The target is oxidized purine nucleoside triphosphate hydrolase, with this sequence: MIEAVVVHIVQGNKILLHYKKRGHGAGKWNGLGGKIENGENPEECAKREAKEEMHADITNLKKIGIIKFYDVNNEDWTVYVFRAELLGEPEESEESIPKWFFLRDIPYENMWEDDKYWLPLVINNINFSAEFWFEGENMKKFKIEAWK

The binder is a nanobody, numbered straight along its chain, and this starting sequence is the first baseline: EVQLVESGGGLVQPGGSLRLSCAASGRTFSLTAMAWFRQAPGQEREFVAGISVNGGRTLYADSVRGRFTNSRDNSKNTLYLQMNSLRAEDTAVYYCAAMKSTSVVGDSDSDEYDYWGQGTLVTVSS

Computed backbone of the complex, before any changes:
């Protein structure tokens, strides 16, 4: 079981996304995040990743969702999804390039396949849980729950 | 205890539009999450669109996103699917489905839905 976080910063009609230069998800746009390290909780992980990936702090974190990923050939993942506010300005790092996108221009075709199913809930500040079943890169099944 | 009846299917040219309706009977309609599934000949039934119990949240399969709009009117116990920019690959029997849930927006596993309509045929052909 791998545990990770992803953080999305939504400001007005824009969302901050990160183009991954290397590692898991290289060549795709994603939220800010990474694997949870020993001894930290998901909020601590989210704040550490913000400093590492964009050299900025985040505040007003809300755990808005949880996603479970199942894959026939890989370890299962649990991803804690946060909505947060940015303190200061994001900077490019060795891992990623930050960029603001208008909500209508979100590059779903250059993101993980599942994102189009749950990211709208984050944008609309809706609590959710999701499950996705993959075989390789192919999404086979999904279930989405949401509540106020 | 919930009965579902679809209507509005028919023959339409590529690029055309249709609006499907699903009339539901029963006082528990407002307690159900609902979905549209479709099945083309020789294919498995596939998820098309889901909608939450209060109608406030919707979910779409990638193949129909941006072209189809799912909505519900709980005062009329009716679920709607507005289908625009229809393509040949949209040809299928469309089914309305429901499950008792206050949280589900959509589930691609058709076995999780307890109530089903009889289906309405949509044919997209030149």
């Amino acid at each position: 079981m791998i545990e990770a976080v992803v953080v999305h910063i939504v400001q007005g009609n824009k969302i901050l996304l990160h183009y991954k230069k290397r590692g898991h998800g290289a060549g795709k746009w994603n939220g800010l995040g990474g694997k949870i390290e020993n001894g930290e909780n998901p909020e601590e992980c989210a704040k550490r990743e913000a400093k590492e990936e964009m050299h900025a702090d985040i505040t007003n974190l809300k755990k808005i969702g949880i996603i479970k990923f199942y894959d026939v050939n890989n370890e299962d993942w649990t991803v804690y999804v946060f909505r947060a506010e940015l303190l200061g300005e994001p900077e490019e790092s060795e891992e990623s390039i930050p960029k603001w996108f208008f909500l209508r221009d979100i590059p779903y075709e250059n993101m993980w396949e599942d994102d189009k199913y749950w990211l709208p809930l984050v944008i609309n500040n809706i609590n959710f849980s999701a499950e996705f079943w993959f075989e390789g890169e192919n999404m086979k099944k999904f279930k989405i729950e949401a509540w106020k | 205890e919930v009965q579902l009846v679809e209507s509005g299917g028919g023959l339409v040219q590529p690029g055309g539009s249709l609006r499907l309706s699903c009339a539901a009977s029963g006082r528990t309609f407002s307690l159900t999450a609902m979905a549209w599934f479709r099945q083309a000949p020789g294919q498995e039934r596939e998820f098309v669109a889901g909608i939450s119990v209060n109608g406030g949240r919707t979910l779409y399969a990638d193949s129909v996103r941006g072209r189809f709009t799912n909505s519900r009117d709980n005062s009329k116990n009716t679920l709607y699917l507005q289908m625009n920019s229809l393509r040949a690959e949209d040809t299928a029997v469309y089914y309305c489905a429901a499950m008792k849930s206050t949280s589900v927006v959509g589930d691609s596993d058709s076995d999780e839905y307890d109530y089903w309509g009889q289906g309405t045929l949509v044919t997209v052909s030149s």

Every structure and every effect on binding described here is calculated, not measured, and may be mistaken.

## Variant 1: positions 59 and 102

This variant puts glycine in place of Leu59 and isoleucine in place of Thr102, and it is predicted to bind far more weakly than the baseline. Leu59, in the binder's second binding loop (CDR2), rests against the target's Tyr117, Phe142 and Ile144. Thr102, in the third loop (CDR3), makes only marginal contact with the target's Ala146. For the variant, the model finds no reliable placement on the target. A likely factor is that glycine has no side chain to replace leucine's nonpolar contacts, though the two swaps are not separated. The baseline stays.

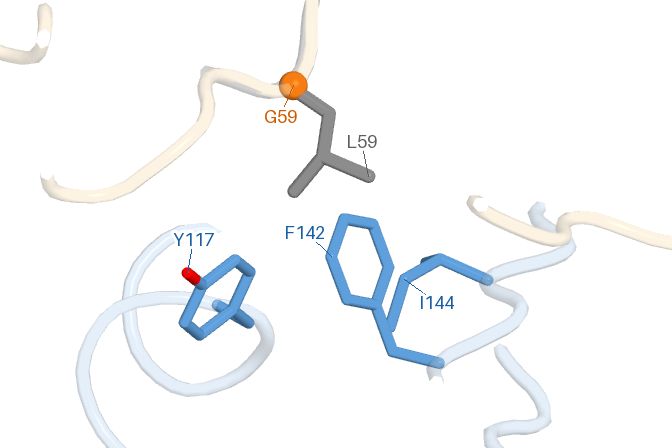
Glycine (orange) in place of Leu59 (gray), laid onto the baseline's pose, with target residues Tyr117, Phe142 and Ile144 in blue. In every panel, a dashed line is a polar contact in that particular model; the text goes by what most predictions agree on, which may be fewer bonds.

## Variant 2: positions 103 and 104

Here asparagine stands in place of Ser103 and tyrosine in place of Val104, and the pair is strongly disfavored by the calculation. Both positions are in CDR3. In the baseline, Ser103 hydrogen-bonds to the target's Glu145, touches it closely, and pairs backbone to backbone with Ala146; Val104 also lies against Glu145. None of these contacts can be confirmed in the variant, whose docking is uncertain. Tyrosine is much larger than valine, so crowding may contribute. The baseline is unchanged.

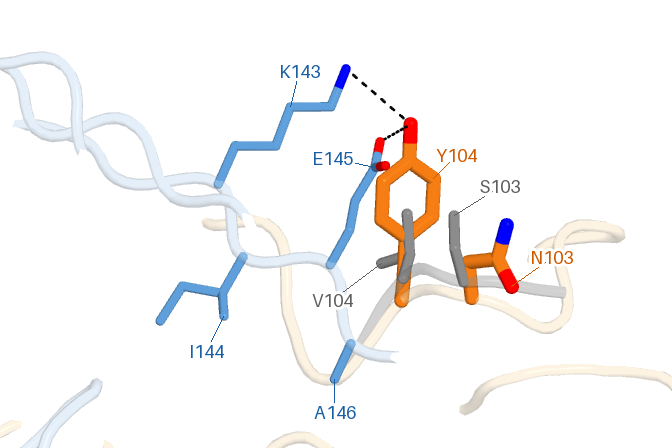
Asparagine in place of Ser103 and tyrosine in place of Val104, near target residues Lys143, Ile144, Glu145 and Ala146.

## Variant 3: positions 59 and 105

With isoleucine in place of Leu59 and arginine in place of Val105, predicted binding is greatly reduced. Val105, in CDR3, sits against the target's Ile144 and forms a backbone-to-backbone hydrogen bond with it. Leu59 touches the same isoleucine from CDR2, along with Tyr117 and Phe142. The model no longer settles on a trustworthy arrangement. Arginine's charge is probably a poor match for nonpolar Ile144, while the change from leucine to isoleucine is subtler and its share of the loss is unknown. Neither swap is kept.

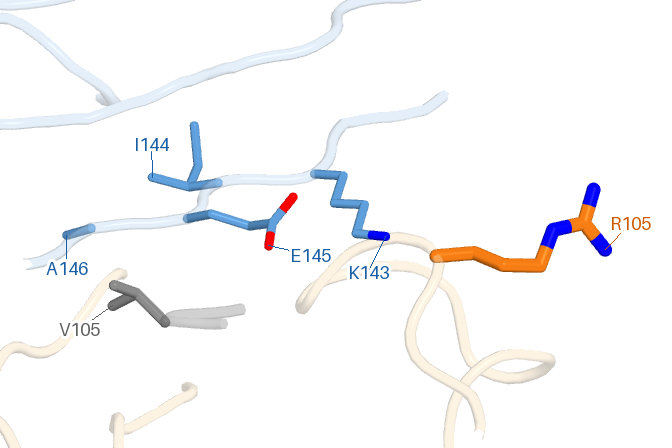
Arginine in place of Val105, laid onto the baseline's pose, near target residues Lys143, Ile144, Glu145 and Ala146.

## Variant 4: positions 106 and 108

Serine takes the place of Gly106 and asparagine the place of Ser108, and the modelled interaction gets much weaker. Gly106 contributes a backbone-to-backbone hydrogen bond with the target's Ile144. Ser108 does more: it pairs with Phe142 through its backbone, hydrogen-bonds to that residue's backbone through its side chain, and nestles against it. In the variant, no dependable set of contacts replaces these. Asparagine is bulkier than serine, which may disturb this close fit. The baseline carries on as before.

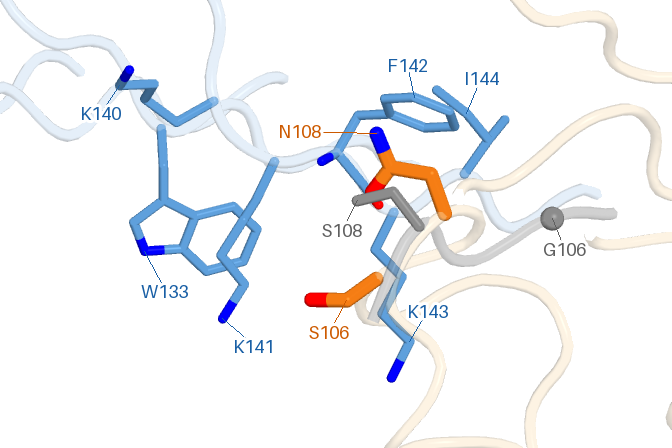
Serine in place of Gly106 and asparagine in place of Ser108, laid onto the baseline's pose, with target residues Trp133, Lys140, Lys141, Phe142, Lys143 and Ile144.

## Variant 5: positions 107 and 108

Tryptophan in place of Asp107, together with asparagine in place of Ser108, is predicted to be very harmful. In the baseline, Asp107 lies against the target's Lys143, while its neighbor Ser108 holds Phe142 through backbone and side chain. The predicted complex loses its definition once both are swapped. Aspartate's negative charge suits a positively charged lysine, and tryptophan gives that up, which may be part of the cost. Because Ser108 changes too, the blame cannot be assigned. The baseline stands.

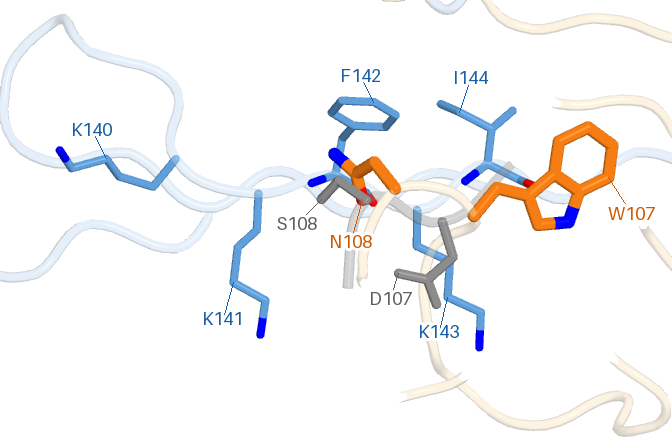
Tryptophan in place of Asp107 and asparagine in place of Ser108, laid onto the baseline's pose, near target residues Lys140, Lys141, Phe142, Lys143 and Ile144.

## Variant 6: positions 106 and 108

This variant carries aspartate in place of both Gly106 and Ser108, and it is predicted to bind much more weakly. The positions hold the neighborhood of two target residues: Gly106 pairs with the backbone of Ile144, and Ser108 bonds to and touches Phe142. No firm pose emerges with the two aspartates in place. Nearby lysines might seem to invite negative charge, but aspartate is also larger than serine, and that may matter more beside Phe142. Both swaps are dropped.

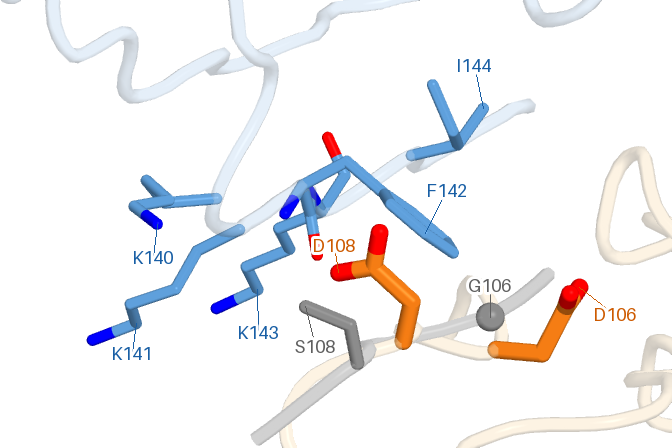
Aspartate in place of Gly106 and of Ser108, laid onto the baseline's pose, with target residues Lys140, Lys141, Phe142, Lys143 and Ile144.

## Variant 7: positions 105 and 108

Tyrosine replaces Val105 and leucine replaces Ser108, a combination the calculation disfavors by a wide margin. Val105 fits against the target's Ile144 and shares a backbone-to-backbone hydrogen bond with it; Ser108 secures Phe142. After the swaps, the model offers no clear picture of the interface. Leucine is nonpolar, so it cannot supply the side-chain hydrogen bond that serine makes to the backbone of Phe142, a plausible contribution to the loss. The baseline remains in place.

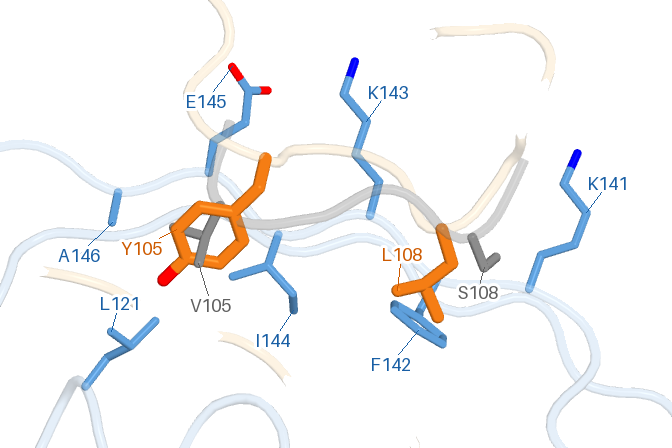
Tyrosine in place of Val105 and leucine in place of Ser108, laid onto the baseline's pose, near target residues Leu121, Lys141, Phe142, Lys143, Ile144, Glu145 and Ala146.

## Variant 8: positions 105 and 107

Serine goes in place of Val105 and asparagine in place of Asp107, and predicted binding is severely reduced. The baseline's Val105 offers a nonpolar side chain to the target's Ile144, and Asp107 sits against Lys143. The variant's position on the target cannot be modelled with confidence. Serine is more polar than valine and probably suits Ile144 less well. Asparagine also removes the negative charge facing Lys143, so either swap could be responsible. Neither goes forward.

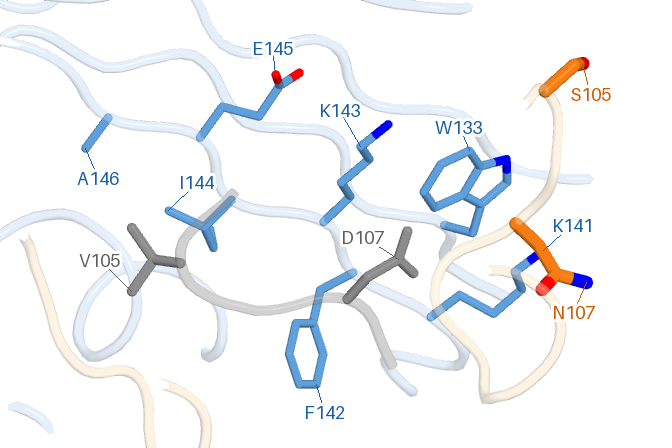
Serine in place of Val105 and asparagine in place of Asp107, laid onto the baseline's pose, with target residues Trp133, Lys141, Phe142, Lys143, Ile144, Glu145 and Ala146.

## Variant 9: positions 102 and 108

Methionine in place of Thr102 and threonine in place of Ser108 make a variant that is predicted to be markedly harmful. Thr102 has little to lose, since it only grazes the target's Ala146. Ser108 has three interactions with Phe142 at stake. Threonine keeps serine's hydroxyl group but is larger, and the extra bulk may be unwelcome here. With the complex poorly defined, the contacts cannot settle the matter. The baseline is retained.

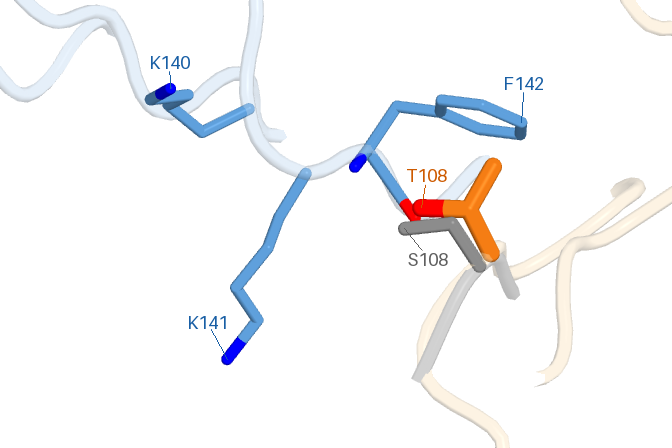
Threonine in place of Ser108, laid onto the baseline's pose, near target residues Lys140, Lys141 and Phe142.

## Variant 10: positions 103 and 108

Threonine in place of Ser103 joins lysine in place of Ser108, and the modelled interaction becomes far weaker. Ser103 bonds to the target's Glu145 and pairs with the backbone of Ala146, whereas Ser108 sits on Phe142, next to Lys141 in the target chain. The prediction gives no stable account of where the altered loop goes. Lysine brings a positive charge toward a lysine-rich stretch, so repulsion is a reasonable suspicion, though not an isolated cause. The baseline does not move.

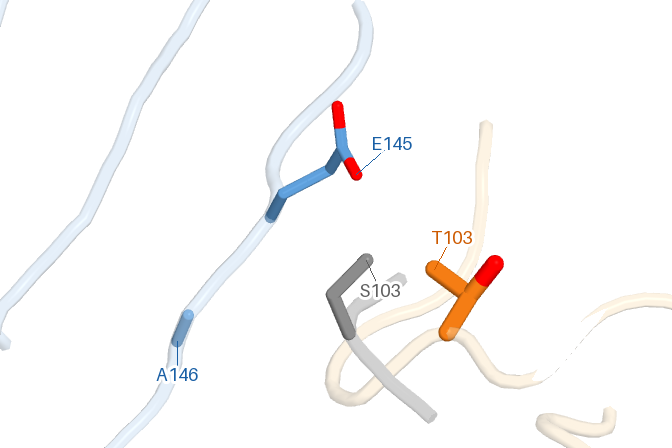
Threonine in place of Ser103, laid onto the baseline's pose, with target residues Glu145 and Ala146.

## Variant 11: positions 59 and 108

Asparagine takes over from Leu59 and threonine from Ser108, and the variant is predicted to bind far less tightly. Leu59 covers the target's Tyr117, Phe142 and Ile144, and Ser108 reaches Phe142 from the other loop, so both swaps affect the surroundings of one target residue. No convincing interface is recovered. Asparagine is polar where leucine is nonpolar, which probably costs something against these neighbors. The baseline is kept as it is.

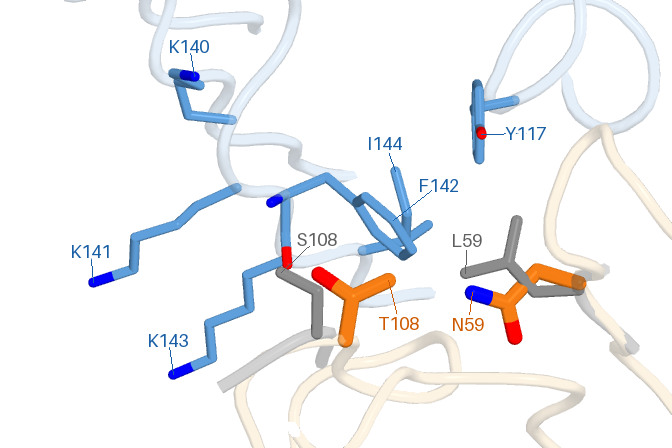
Asparagine in place of Leu59 and threonine in place of Ser108, laid onto the baseline's pose, near target residues Tyr117, Lys140, Lys141, Phe142, Lys143 and Ile144.

## Variant 12: positions 57 and 106

Glycine in place of Arg57 and leucine in place of Gly106 are together heavily disfavored by the calculation. Arg57, in CDR2, lies against the target's Ile126; Gly106, in CDR3, contributes its backbone bond with Ile144. The model cannot place this variant securely. Glycine leaves nothing to cover Ile126, which may explain some of the loss, but the effect of leucine at 106 is not separated from it. Both swaps are set aside.

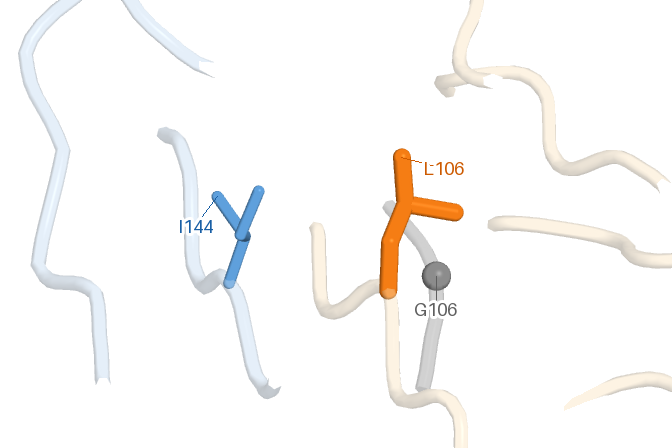
Leucine in place of Gly106, near target residue Ile144.

## Variant 13: positions 57 and 103

With tyrosine in place of Arg57 and threonine in place of Ser103, predicted binding is improved. Tyr57 still covers the target's Ile126 and now reaches Ala146 as well. Thr103 preserves everything Ser103 did: the hydrogen bond and close contact with Glu145, and the backbone pairing with Ala146. Tyrosine's uncharged aromatic ring probably suits these nonpolar neighbors better than arginine does, though the pair was tested only together. Both swaps carry forward into the new baseline.

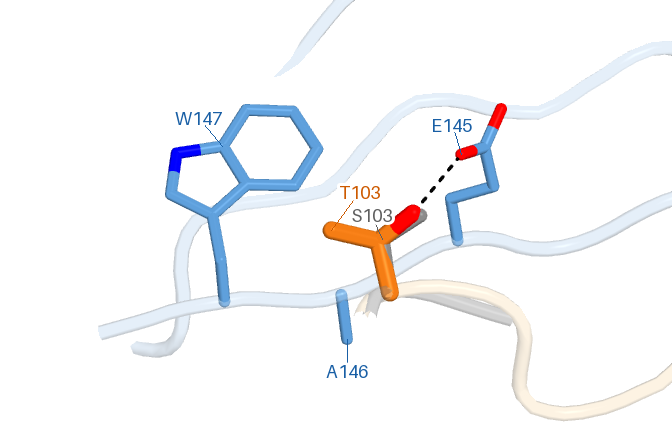
Threonine in place of Ser103, near target residues Glu145, Ala146 and Trp147.

## Variant 14: positions 55 and 106

Leucine in place of Gly55 and isoleucine in place of Gly106, added to the new baseline, are predicted to be helpful. Gly55, in CDR2, has no steady contact with the target; Leu55 covers Ile126, Ala146 and Lys148. Ile106 simply keeps the backbone bond with Ile144. Nearby, Tyr57 leaves Ile126 for Ile144 and gains a side-chain hydrogen bond to the backbone of Tyr117. Leu59 loses its touch on Ile144, and the backbone pairing with Ala146 passes from Thr103 to Val104. The new nonpolar contacts of Leu55 are the likeliest source of the gain, but this is not isolated. Both swaps join the baseline.

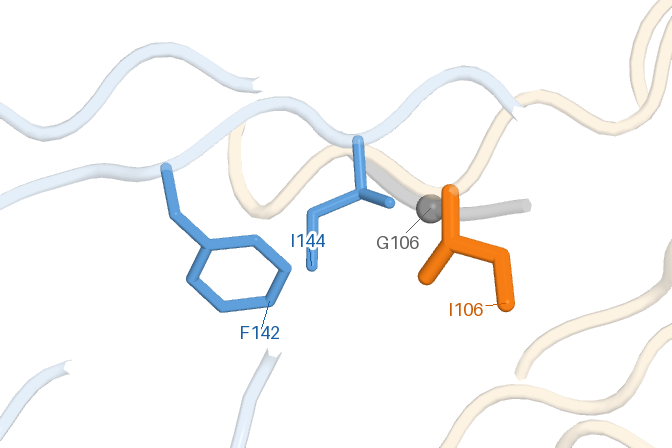
Isoleucine in place of Gly106, near target residues Phe142 and Ile144.

## Variant 15: positions 57 and 104

Glycine in place of Tyr57 and isoleucine in place of Val104 yield a variant predicted to bind much more weakly than the current baseline. Tyr57 had been touching the target's Leu121 and Ile144 and bonding to the backbone of Tyr117; Gly57 has no steady contact. Ile104 keeps the backbone pairing with Ala146 but not the close side-chain contact. Leu59 also loses Phe142, and Thr103 its close contact with Glu145. Removing the aromatic side chain probably accounts for much of the damage, although isoleucine may add to it. The baseline holds.

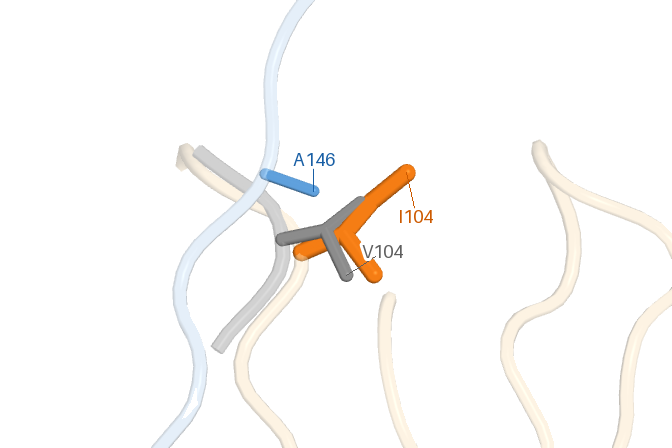
Isoleucine in place of Val104, near target residue Ala146.

## Variant 16: positions 106 and 108

Phenylalanine replaces Ile106 and aspartate replaces Ser108, and the result is predicted to be strongly harmful. The contacts alone would not suggest it. Phe106 keeps the backbone bond with the target's Ile144 and adds side-chain contact. Asp108 keeps both hydrogen bonds to Phe142 and its contact there, while also touching Lys141. The one listed loss is Tyr57's contact with Ile144, which seems small beside so large a drop, so the cause stays open. Neither swap is adopted.

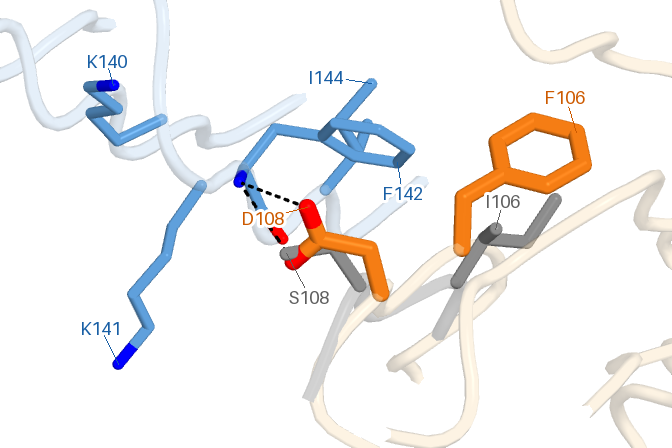
Phenylalanine in place of Ile106 and aspartate in place of Ser108, near target residues Lys140, Lys141, Phe142 and Ile144.

## The final design

The best design is the baseline from variant 14, with Leu55, Tyr57, Thr103 and Ile106, and it is predicted to bind far more tightly than the starting nanobody: EVQLVESGGGLVQPGGSLRLSCAASGRTFSLTAMAWFRQAPGQEREFVAGISVNLGYTLYADSVRGRFTNSRDNSKNTLYLQMNSLRAEDTAVYYCAAMKSTTVVIDSDSDEYDYWGQGTLVTVSS

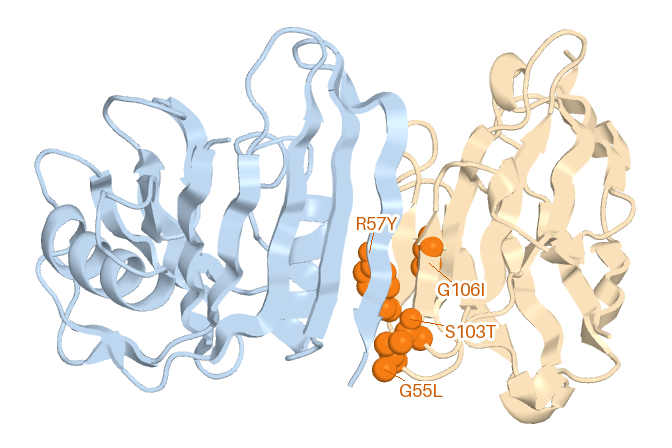
The whole final complex, with the target in pale blue, the binder in pale orange, and the side chains that differ from the start as orange spheres.

## What this target favors in a binder

The predictions favor a binder whose CDR3 follows the target strand from Lys141 to Ala146, while CDR2 covers the nonpolar patch beside it. In CDR2, position 55 appears to want a nonpolar side chain such as leucine, and position 57 an aromatic one such as tyrosine; glycine at 57 appears in two strongly weakened variants. Leucine is the safest choice at 59, since glycine, isoleucine and asparagine all accompany large losses.

In CDR3, serine or threonine at 103 can hold Glu145. Valine is best kept at 104 and 105, and aspartate at 107, facing Lys143. Position 106 works mainly through its backbone: glycine and isoleucine both serve, while serine, aspartate, leucine and phenylalanine appear only in failing pairs. Position 108 calls for small, polar serine; asparagine, aspartate, leucine, threonine and lysine all coincide with steep predicted losses. In the framework, Asp62 forms a salt bridge with Lys116 and Phe47 rests on Phe142, though neither was varied.

What to avoid, then, is bulk at 108, lost nonpolar cover at 57 and 59, and lost negative charge at 107. Every variant changed two positions at once, so these remain leanings, not isolated effects.